# Mutational analysis of a nanobody against a Pedobacter NEAT domain-containing protein

The target was a NEAT domain-containing protein from Pedobacter: MQKHIIYILIITFLSACSYGTYEMNKGPLNIATKASYNVTYKVLASSSATVTFTDESGNQKTLENISGEWEKSINIKSGQKVQFTVDSKDKQLASVLVDQKPISTIDKTNKTAHYSLSFVLP

The starting nanobody, numbered sequentially along its chain, was: QWQLVESGGGLVQAGGSLRLSCTASGFTFSTYLMGWYRQTAGNEREWVAFILPNGDTMYADSVKGRFTISRDNAKNTVYLQMNSLKPEDTAVYYCATADPNFLWITSWGQGTPVTVSS

Structure prediction before any mutation:
Amino acid sequence: MQKHIIYILIITFLSACSYGTYEMNKGPLNIATKASYNVTYKVLASSSATVTFTDESGNQKTLENISGEWEKSINIKSGQKVQFTVDSKDKQLASVLVDQKPISTIDKTNKTAHYSLSFVLP
Amino acid sequence: QWQLVESGGGLVQAGGSLRLSCTASGFTFSTYLMGWYRQTAGNEREWVAFILPNGDTMYADSVKGRFTISRDNAKNTVYLQMNSLKPEDTAVYYCATADPNFLWITSWGQGTPVTVSS
């Protein structure tokens, strides 16, 4: 038991990082109910990033080695949960728009190694 | 009318330095993301650097440690200090502005050519 405590303290020292974690679950969006919505995912990554997003069928898709600008615009049906995750070793900017209106802002993601946003389309 | 006017491009030898400037008018400069892109013949414009309204900076991997972006909100001006230039940095450099919520480029400058000779 005492050796496990010492091991944990060593790991804590090694986990000091210049970038943090950002997670937000907004739940159902407060917008007009429609059959489907245009969802636009946008990423700007200083170096290699892994992007995971909800596709038009409601499935999670993962893209690796994204650098620079990346954007995808798709239509997603009412009632679907949208999950968007960007993991990077360096600075990143991420944005999600629903029907061309932003759900999040760029300046919240510029210092995170892990960004995650989820919401539900009403 | 939104205007972005670049200056400072030219011919420089590899290992040299240039400082680009871009003066903006027609919008509230301090609230917009400012950036630099570059373009070689036959290719799409490539992102180089952004500076956010809060002063935070981001760089493409190819220029990190060599280029520095900065802004002077009192002068409505964004700068790109380019050091340790390589022949691969040869391009037309464009100043750009974007609404930080959308990552959309809302205006472009005319471009300033930079040639880096070996």
């Amino acid at each position: 038991m005492q050796k496990h405590i010492i091991y944990i303290l060593i790991i804590t020292f090694l986990s000091a990082c210049s970038y943090g974690t950002y997670e937000m679950n907004k739940g159902p969006l407060n917008i007009a109910t429609k059959a489907s919505y245009n969802v636009t995912y946008k990423v700007l990554a200083s170096s290699s990033a892994t992007v995971t997003f909800t596709d038009e069928s409601g499935n999670q898709k993962t893209l690796e080695n994204i650098s620079g600008e990346w954007e995808k615009s798709i239509n997603i049906k009412s009632g679907q949960k949208v999950q968007f995750t960007v993991d990077s070793k360096d600075k990143q900017l991420a944005s999600v728009l629903v029907d061309q209106k932003p759900i999040s802002t760029i300046d919240k993601t510029n210092k995170t190694a892990h960004y995650s946003l989820s919401f539900v389309l009403p | 009318q939104w205007q972005l006017v670049e200056s400072g491009g030219g011919l420089v030898q590899a290992g040299g330095s240039l400082r680009l400037s871009c003066t903006a008018s027609g919008f509230t400069f301090s609230t917009y993301l400012m950036g630099w892109y570059r373009q070689t013949a036959g290719n799409e414009r490539e992102w180089v650097a952004f500076i956010l309204p809060n002063g935070d900076t981001m760089y493409a991997d190819s220029v990190k440690g060599r280029f520095t972006i900065s802004r002077d909100n009192a002068k409505n001006t964004v700068y790109l200090q380019m050091n340790s230039l390589k022949p691969e940095d040869t391009a037309v450099y464009y100043c750009a502005t974007a609404d930080p919520n959308f990552l959309w480029i809302t205006s472009w400058g005319q471009g300033t050519p930079v040639t880096v000779s070996s």

All structures and binding effects were computed rather than measured, and may be mistaken.

## The CDR2 strand and the CDR3 loop

The first variant changed binder Met58 to Ser and Trp104 to Arg. Met58 had rested against target Leu44, Lys91, Gln92 and Leu93, whereas Trp104 only grazed target Lys42, Glu71, Leu97 and Gln100. The model indicated a greatly weakened interface and gave no reliable pose. Serine may have left the target's leucines uncovered, and arginine may have been repelled by its Lys42.

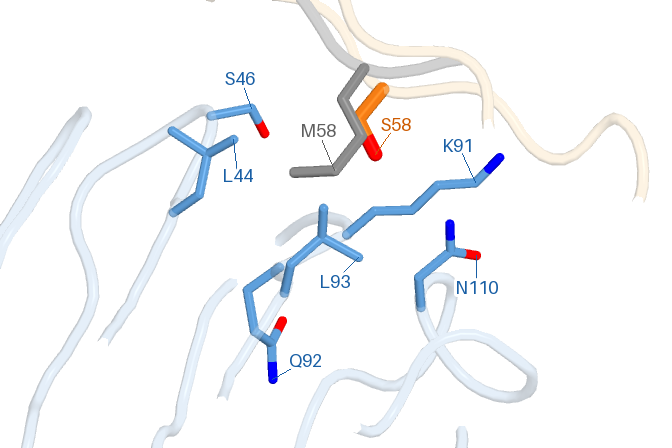
Binder Met58 to Ser is shown near target Leu44 and Leu93, with the old side chain gray, the new one orange and target residues blue. Throughout, dashed lines are the polar contacts of just the one model drawn; some don't hold up in repeat predictions, and the text doesn't count them.

In CDR3, Pro100 to Thr, Asn101 to Ser and Leu103 to Glu were combined. Pro100 had brushed target Ile106, and the Asn101 backbone had hydrogen-bonded to target Ser95. Leu103 had lain against target Lys42, Leu93 and Ile106, its backbone bonding to that lysine. Compared with the parent sequence, the prediction was far worse, and the binder could not be placed with confidence. A carboxylate in the largely nonpolar site of Leu103 was a plausible cause.

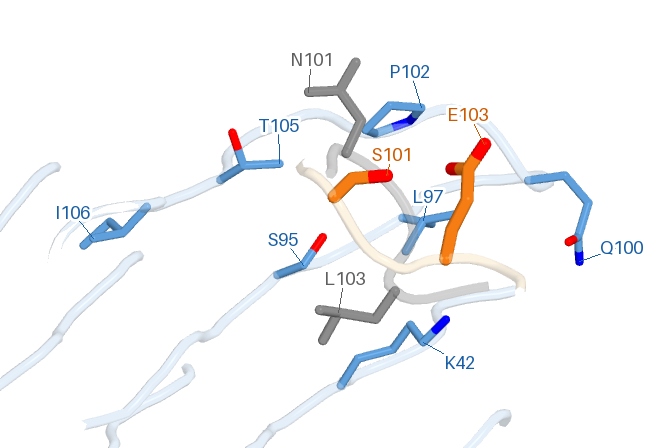
Binder Leu103 to Glu and Asn101 to Ser are shown with target Lys42, Ser95 and Ile106.

Binder Leu33 to Val, Asp56 to Arg and Leu103 to Met came next. Leu33 had lightly touched target Leu93, Asp56 had lacked a stable partner, and Leu103 had occupied the site just described. The predicted grip on the target loosened. Val33 made no lasting contact and Arg56 only skimmed target Thr109. Met103 reached target Val43 but lost Ile106 and the backbone bond to Lys42, perhaps fitting less snugly than branched leucine.

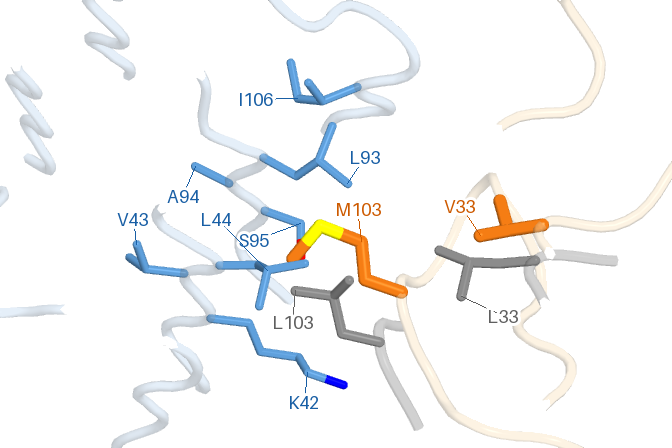
Binder Leu103 to Met and Leu33 to Val appear beside target Lys42, Val43 and Leu93.

Another variant paired binder Met58 to Ile with Asn101 to Glu. The methionine had covered the target's Leu44 and Leu93 patch, and the asparagine backbone had bonded to target Ser95. Predicted affinity improved over the parent sequence. Ile58 kept the methionine's contacts and added target Ser46, while Glu101 retained the backbone bond and reached target Thr105. Binder Lys64 gained a hydrogen bond to target Ser46, although Leu103 lost its bond to target Lys42. Broader packing may have explained the gain, and both mutations were carried forward.

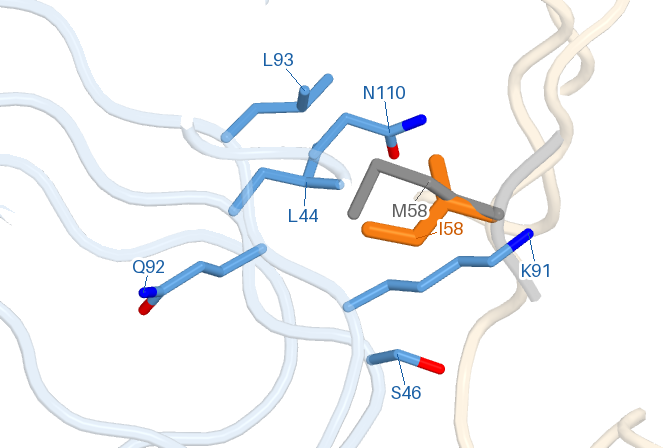
Binder Met58 to Ile is drawn among target Leu44, Ser46, Lys91, Gln92 and Leu93.

The new parent sequence received Tyr59 to Pro and Trp104 to Leu. The Tyr59 backbone had hydrogen-bonded to target Ser46, and Trp104 now leaned on target Lys42. Modelled binding deteriorated sharply, leaving no dependable pose. Proline lacks an amide hydrogen and constrains the backbone, so it may have disrupted the pairing with target Ser46.

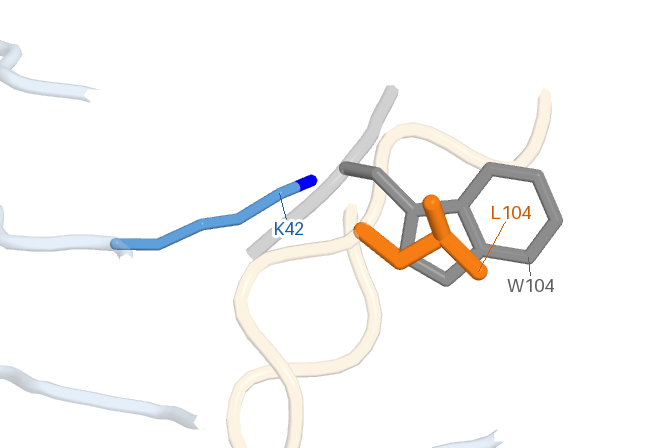
Binder Trp104 to Leu is shown beside target Lys42.

Binder Phe50 to Leu, Ile58 to Trp and Pro100 to Val were then tested together. Phe50 and Ile58 had both contacted target Leu44, and Pro100 had grazed target Ile106. This variant showed much poorer predicted binding and no settled placement. Tryptophan was probably too bulky for the space that isoleucine had filled.

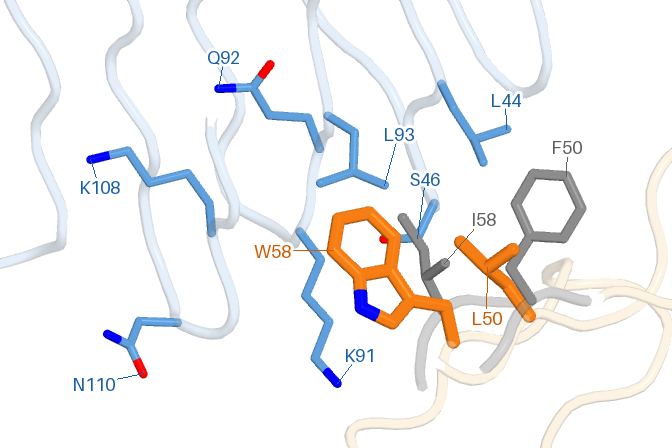
Binder Ile58 to Trp and Phe50 to Leu appear with target Leu44, Lys91 and Leu93.

Binder Phe50 to Leu and Pro100 to Val were repeated, this time with Asp56 to Glu. In the parent sequence, Asp56 hydrogen-bonded to target Asn110 and formed a salt bridge with target Lys111. According to the model, the interface weakened. Leu50 still met target Leu44, but Val100 had no persistent contact and Glu56 scarcely reached target Lys111. The longer acid may have misplaced its charge, although its effect was not isolated.

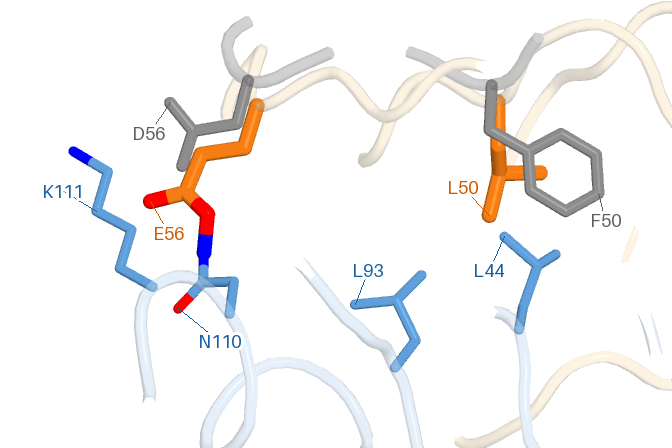
Binder Asp56 to Glu and Phe50 to Leu are drawn with target Leu44, Asn110 and Lys111.

The following variant changed binder Ile58 to Glu and Phe102 to Glu. Ile58 had spanned the patch around target Leu44 and Leu93, and Phe102 had rested on target Pro102. It was computed to be far worse than the parent sequence, with no trustworthy pose. Both mutations brought charge to nonpolar surfaces, where shedding water would probably have been costly.

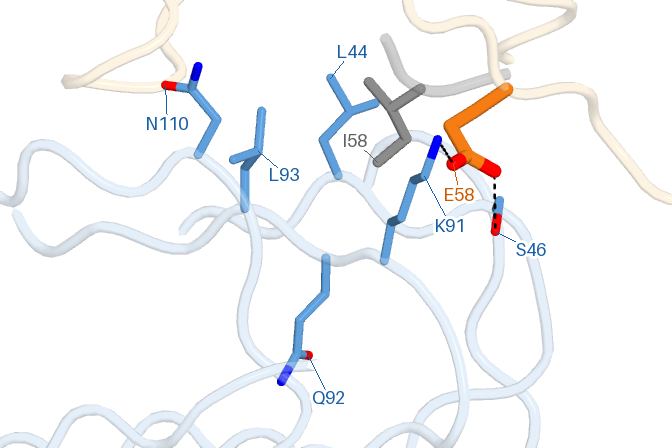
Binder Ile58 to Glu is shown with target Leu44, Lys91, Gln92 and Leu93.

Binder Leu33 to Asp, Tyr59 to Pro and Phe102 to Leu replaced residues that had, respectively, brushed target Leu93, bonded through the backbone to target Ser46 and covered target Pro102. The modelled grip loosened greatly, and the pose became uncertain. The recurrence of Pro59 again suggested a backbone problem, but an aspartate near target Leu93 could also have contributed.

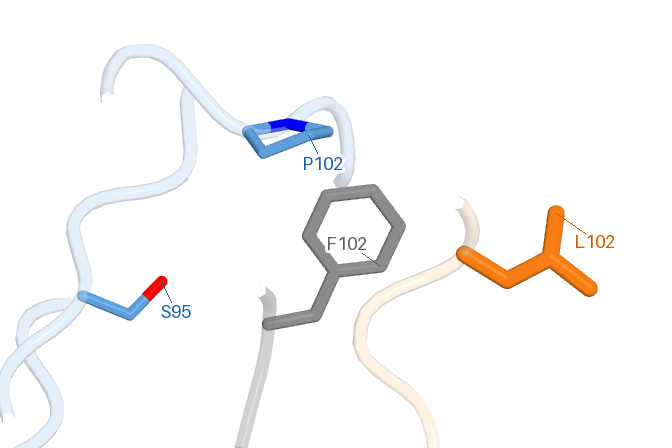
Binder Phe102 to Leu is shown near target Ser95 and Pro102, with the variant laid onto the earlier design's pose.

Binder Tyr59 to Phe, Glu101 to Asp and Phe102 to Ile followed. The backbones of Tyr59 and Glu101 had bonded to target Ser46 and Ser95, respectively, while Glu101 touched target Thr105 and Phe102 touched target Pro102. Predicted affinity hardly departed from that of the parent sequence, which was retained. Both backbone bonds survived, Asp101 lost target Thr105, and Ile102 added target Leu97. Gains elsewhere, including the restored bond from binder Leu103 to target Lys42, may have helped offset the loss.

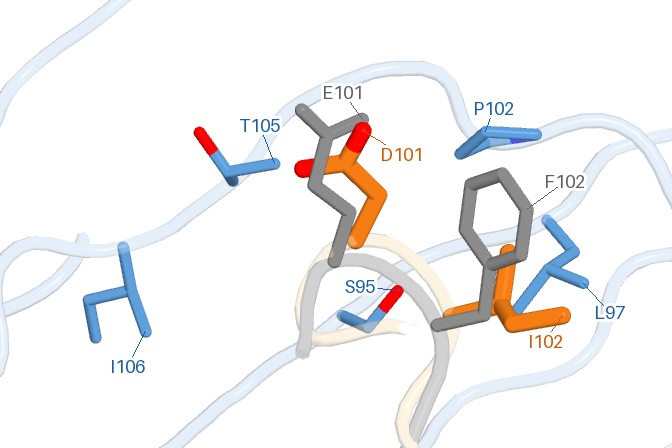
Binder Glu101 to Asp and Phe102 to Ile appear with target Ser95, Leu97, Pro102 and Thr105.

## The surroundings of target Lys42 and Lys111

Binder Leu52 to Val was paired with Trp104 to Glu. Leu52 had contacted target Leu93 and Asn110, and Trp104 had lain against target Lys42. Computed binding remained comparable, and the parent sequence stayed in place. Val52 lost steady contact, whereas Glu104 formed a salt bridge with target Lys42, to which the binder's Phe102 backbone also bonded. New polar interactions apparently balanced lost packing.

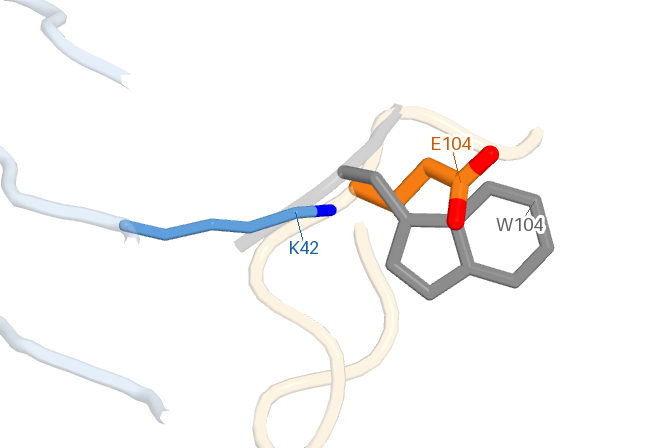
Binder Trp104 to Glu is shown beside target Lys42, with the old binder laid onto the new pose.

Binder Trp104 to Glu was then joined by Asn54 to Asp and Phe102 to Lys. Asn54 had had no regular partner, while Phe102 and Trp104 had met target Pro102 and Lys42, respectively. The variant showed better predicted binding, and all three mutations were kept. Asp54 formed a salt bridge with target Lys111, and binder Asp56 gained one with target Lys91. Lys102 lay along target Leu97 and Pro102 and bonded through its backbone to target Lys42, which Glu104 now only grazed. Charge complementarity probably helped, and lysine's long hydrocarbon stem seemed able to replace the aromatic ring.

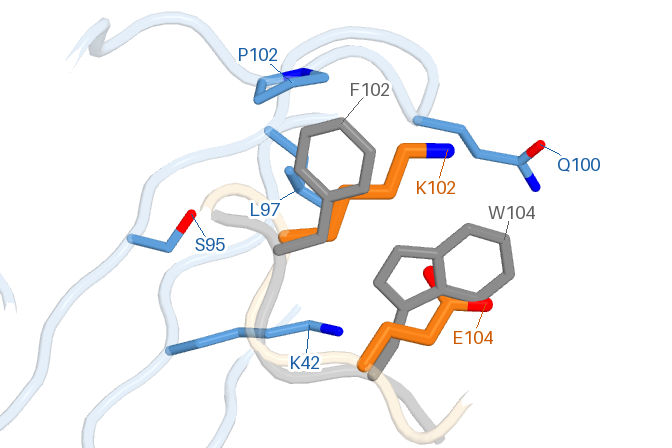
Binder Phe102 to Lys and Trp104 to Glu are drawn with target Lys42, Leu97 and Pro102.

On this background, binder Glu101 was changed to Asn and Leu103 to Gly. Glu101 had bonded to target Ser95 and touched target Pro102, and Leu103 had nestled among target Lys42, Leu93, Ala94 and Ser95. The model predicted a much weaker interface and could not settle on a pose. Glycine presumably emptied a hydrophobic site and made the loop more flexible.

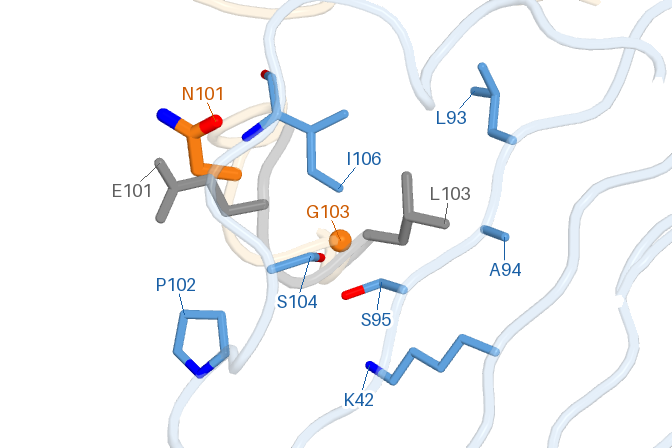
Binder Leu103 to Gly and Glu101 to Asn are shown near target Lys42, Leu93 and Ser95, with the variant laid onto the earlier design's pose.

Binder Leu52 to Trp, Asp56 to Asn and Glu101 to Ala formed the next variant. Leu52 had touched target Leu93 and Lys111, Asp56 had made salt bridges with target Lys91 and Lys111, and Glu101 had engaged target Ser95 and Pro102. Relative to the parent sequence, the prediction was worse. Trp52 hydrogen-bonded to the backbone of target Lys108, and Ala101 kept the glutamate's contacts. However, Asn56 traded the salt bridges for a hydrogen bond to target Lys111, and binder Ile58 shifted from target Leu93 to Leu44. The lost charge pairing may have outweighed the additions.

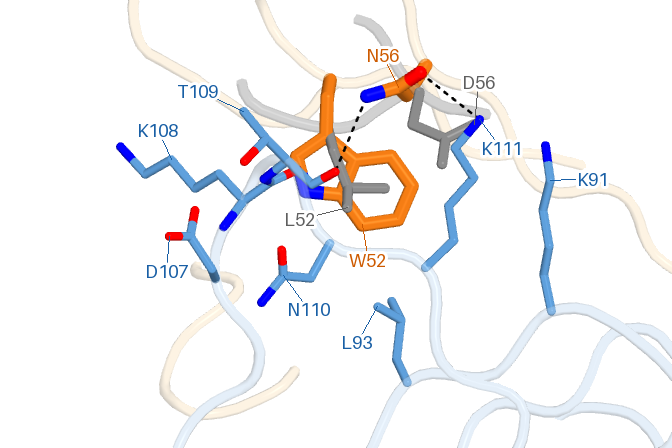
Binder Leu52 to Trp and Asp56 to Asn appear with target Lys91, Leu93, Lys108 and Lys111.

## The contact loops and their periphery

Binder Phe29 to Val in CDR1 was combined with Thr106 to Leu in CDR3. Neither original residue had made sustained contact with the target. The predicted grip tightened, and both mutations entered the parent sequence. The new residues made no sustained contact either, so direct contacts did not explain the result.

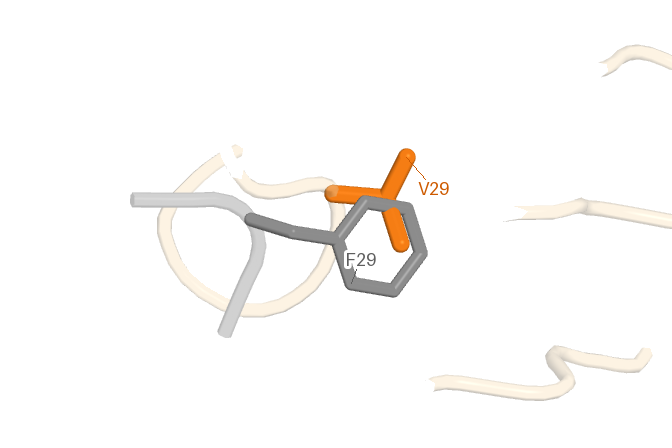
Binder Phe29 to Val is shown, with no target residue close enough to be drawn.

Binder Asp56 to Tyr and Leu103 to Trp replaced the acid between target Lys91 and Lys111 and the leucine seated against target Lys42 and Leu93 through Ser95. Predicted affinity declined steeply. Tyr56 lay against target Lys91, Leu93 and Lys108 without salt bridges, and Trp103 added target Val43 but lost the backbone bond to Lys42. Binder Leu33 and Lys64 also lost their contacts with target Leu93 and Ser46, respectively, suggesting that the larger rings displaced the binder.

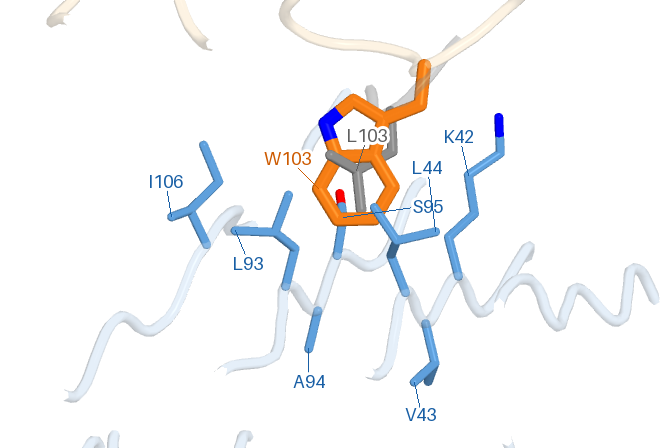
Binder Leu103 to Trp is drawn among target Lys42, Val43, Leu93, Ala94 and Ser95.

Binder Glu101 to Asn and Lys102 to Phe restored the starting residues at those positions. Glu101 had engaged target Ser95, Pro102 and Ile106, and Lys102 had engaged target Lys42, Leu97, Gln100 and Pro102. Modelled binding deteriorated. Asn101 barely reached the target, Phe102 moved onto target Lys42, Val43, Leu44 and Leu93, and binder Leu103 moved to target Leu97 and Pro102. The loop thus appeared to have slipped into a less favorable register.

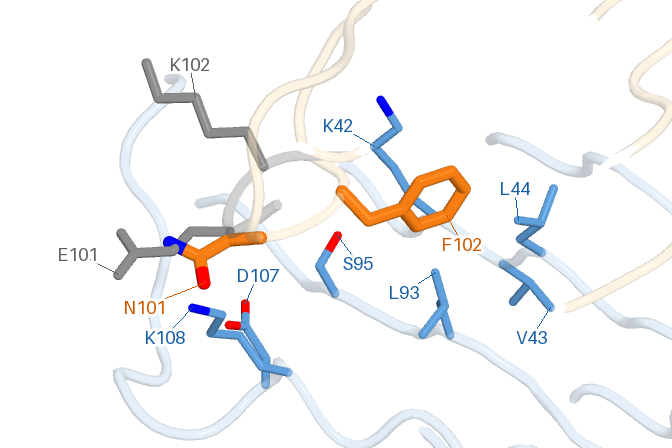
Binder Lys102 to Phe and Glu101 to Asn are shown with target Lys42, Leu93 and Ser95, with the old binder laid onto the new pose.

Binder Asp54 to Arg, Tyr59 to Arg and Glu104 to Met were also examined. Asp54 had paired with target Lys111, the Tyr59 backbone had bonded to target Ser46, and Glu104 had brushed target Lys42. In the model, the interface stayed about as strong, and the mutations were not adopted. Arg59 and Met104 preserved the earlier contacts, but Arg54 found no partner and binder Asp56 lost its bridge to target Lys91. Either those salt bridges were dispensable, or other changes, such as binder Leu52 reaching target Thr109, compensated.

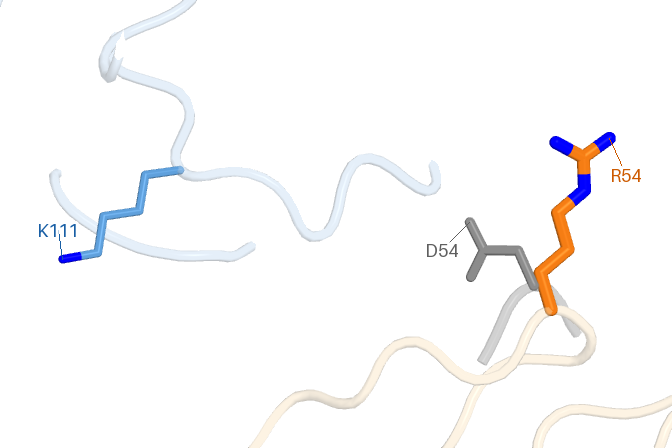
Binder Asp54 to Arg is shown near target Lys111.

## The interface as a whole

The best design carried Phe29 to Val, Asn54 to Asp, Met58 to Ile, Asn101 to Glu, Phe102 to Lys, Trp104 to Glu and Thr106 to Leu. It was predicted to bind far better than the starting nanobody, with a confidently modelled interface.

Its sequence was: QWQLVESGGGLVQAGGSLRLSCTASGFTVSTYLMGWYRQTAGNEREWVAFILPDGDTIYADSVKGRFTISRDNAKNTVYLQMNSLKPEDTAVYYCATADPEKLEILSWGQGTPVTVSS

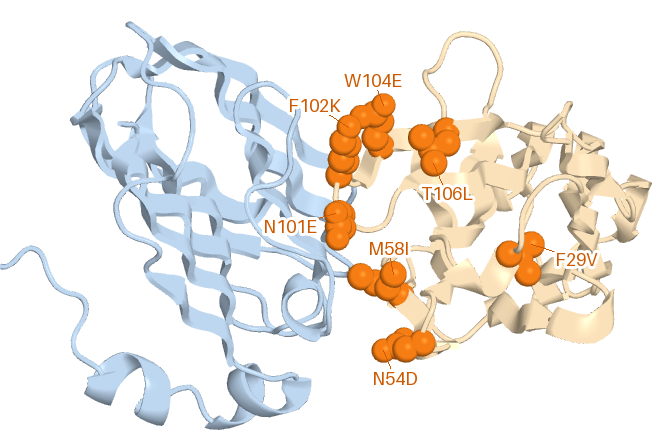
The whole final complex is shown with the target pale blue, the binder pale orange and the side chains that differ from the start as orange spheres.

Because mutations always came in groups, preferences at single positions remained inferences. The predictions favored medium-sized, branched hydrophobic residues at binder positions 58 and 103, with isoleucine and leucine both meeting target Leu93. They also favored a short acid, Asp56, between target Lys91 and Lys111, and the long side chains of Glu101 and Lys102 beside target Pro102. Binder Tyr37, Trp47 and Phe50 covered the target's Leu44 and Glu69 region, Lys64 paired with target Asp90, and backbone hydrogen bonds tied binder positions 57, 59, 61 and 101 through 103 to target Lys91, Ser46, Ser95 and Lys42.

Binder positions 54, 59 and 104 appeared more permissive, although both variants with proline at 59 fared very poorly. Above all, the predictions disfavored variants that placed tiny, acidic or bulky aromatic residues at binder positions 58 or 103, or that gave up the aspartate at 56.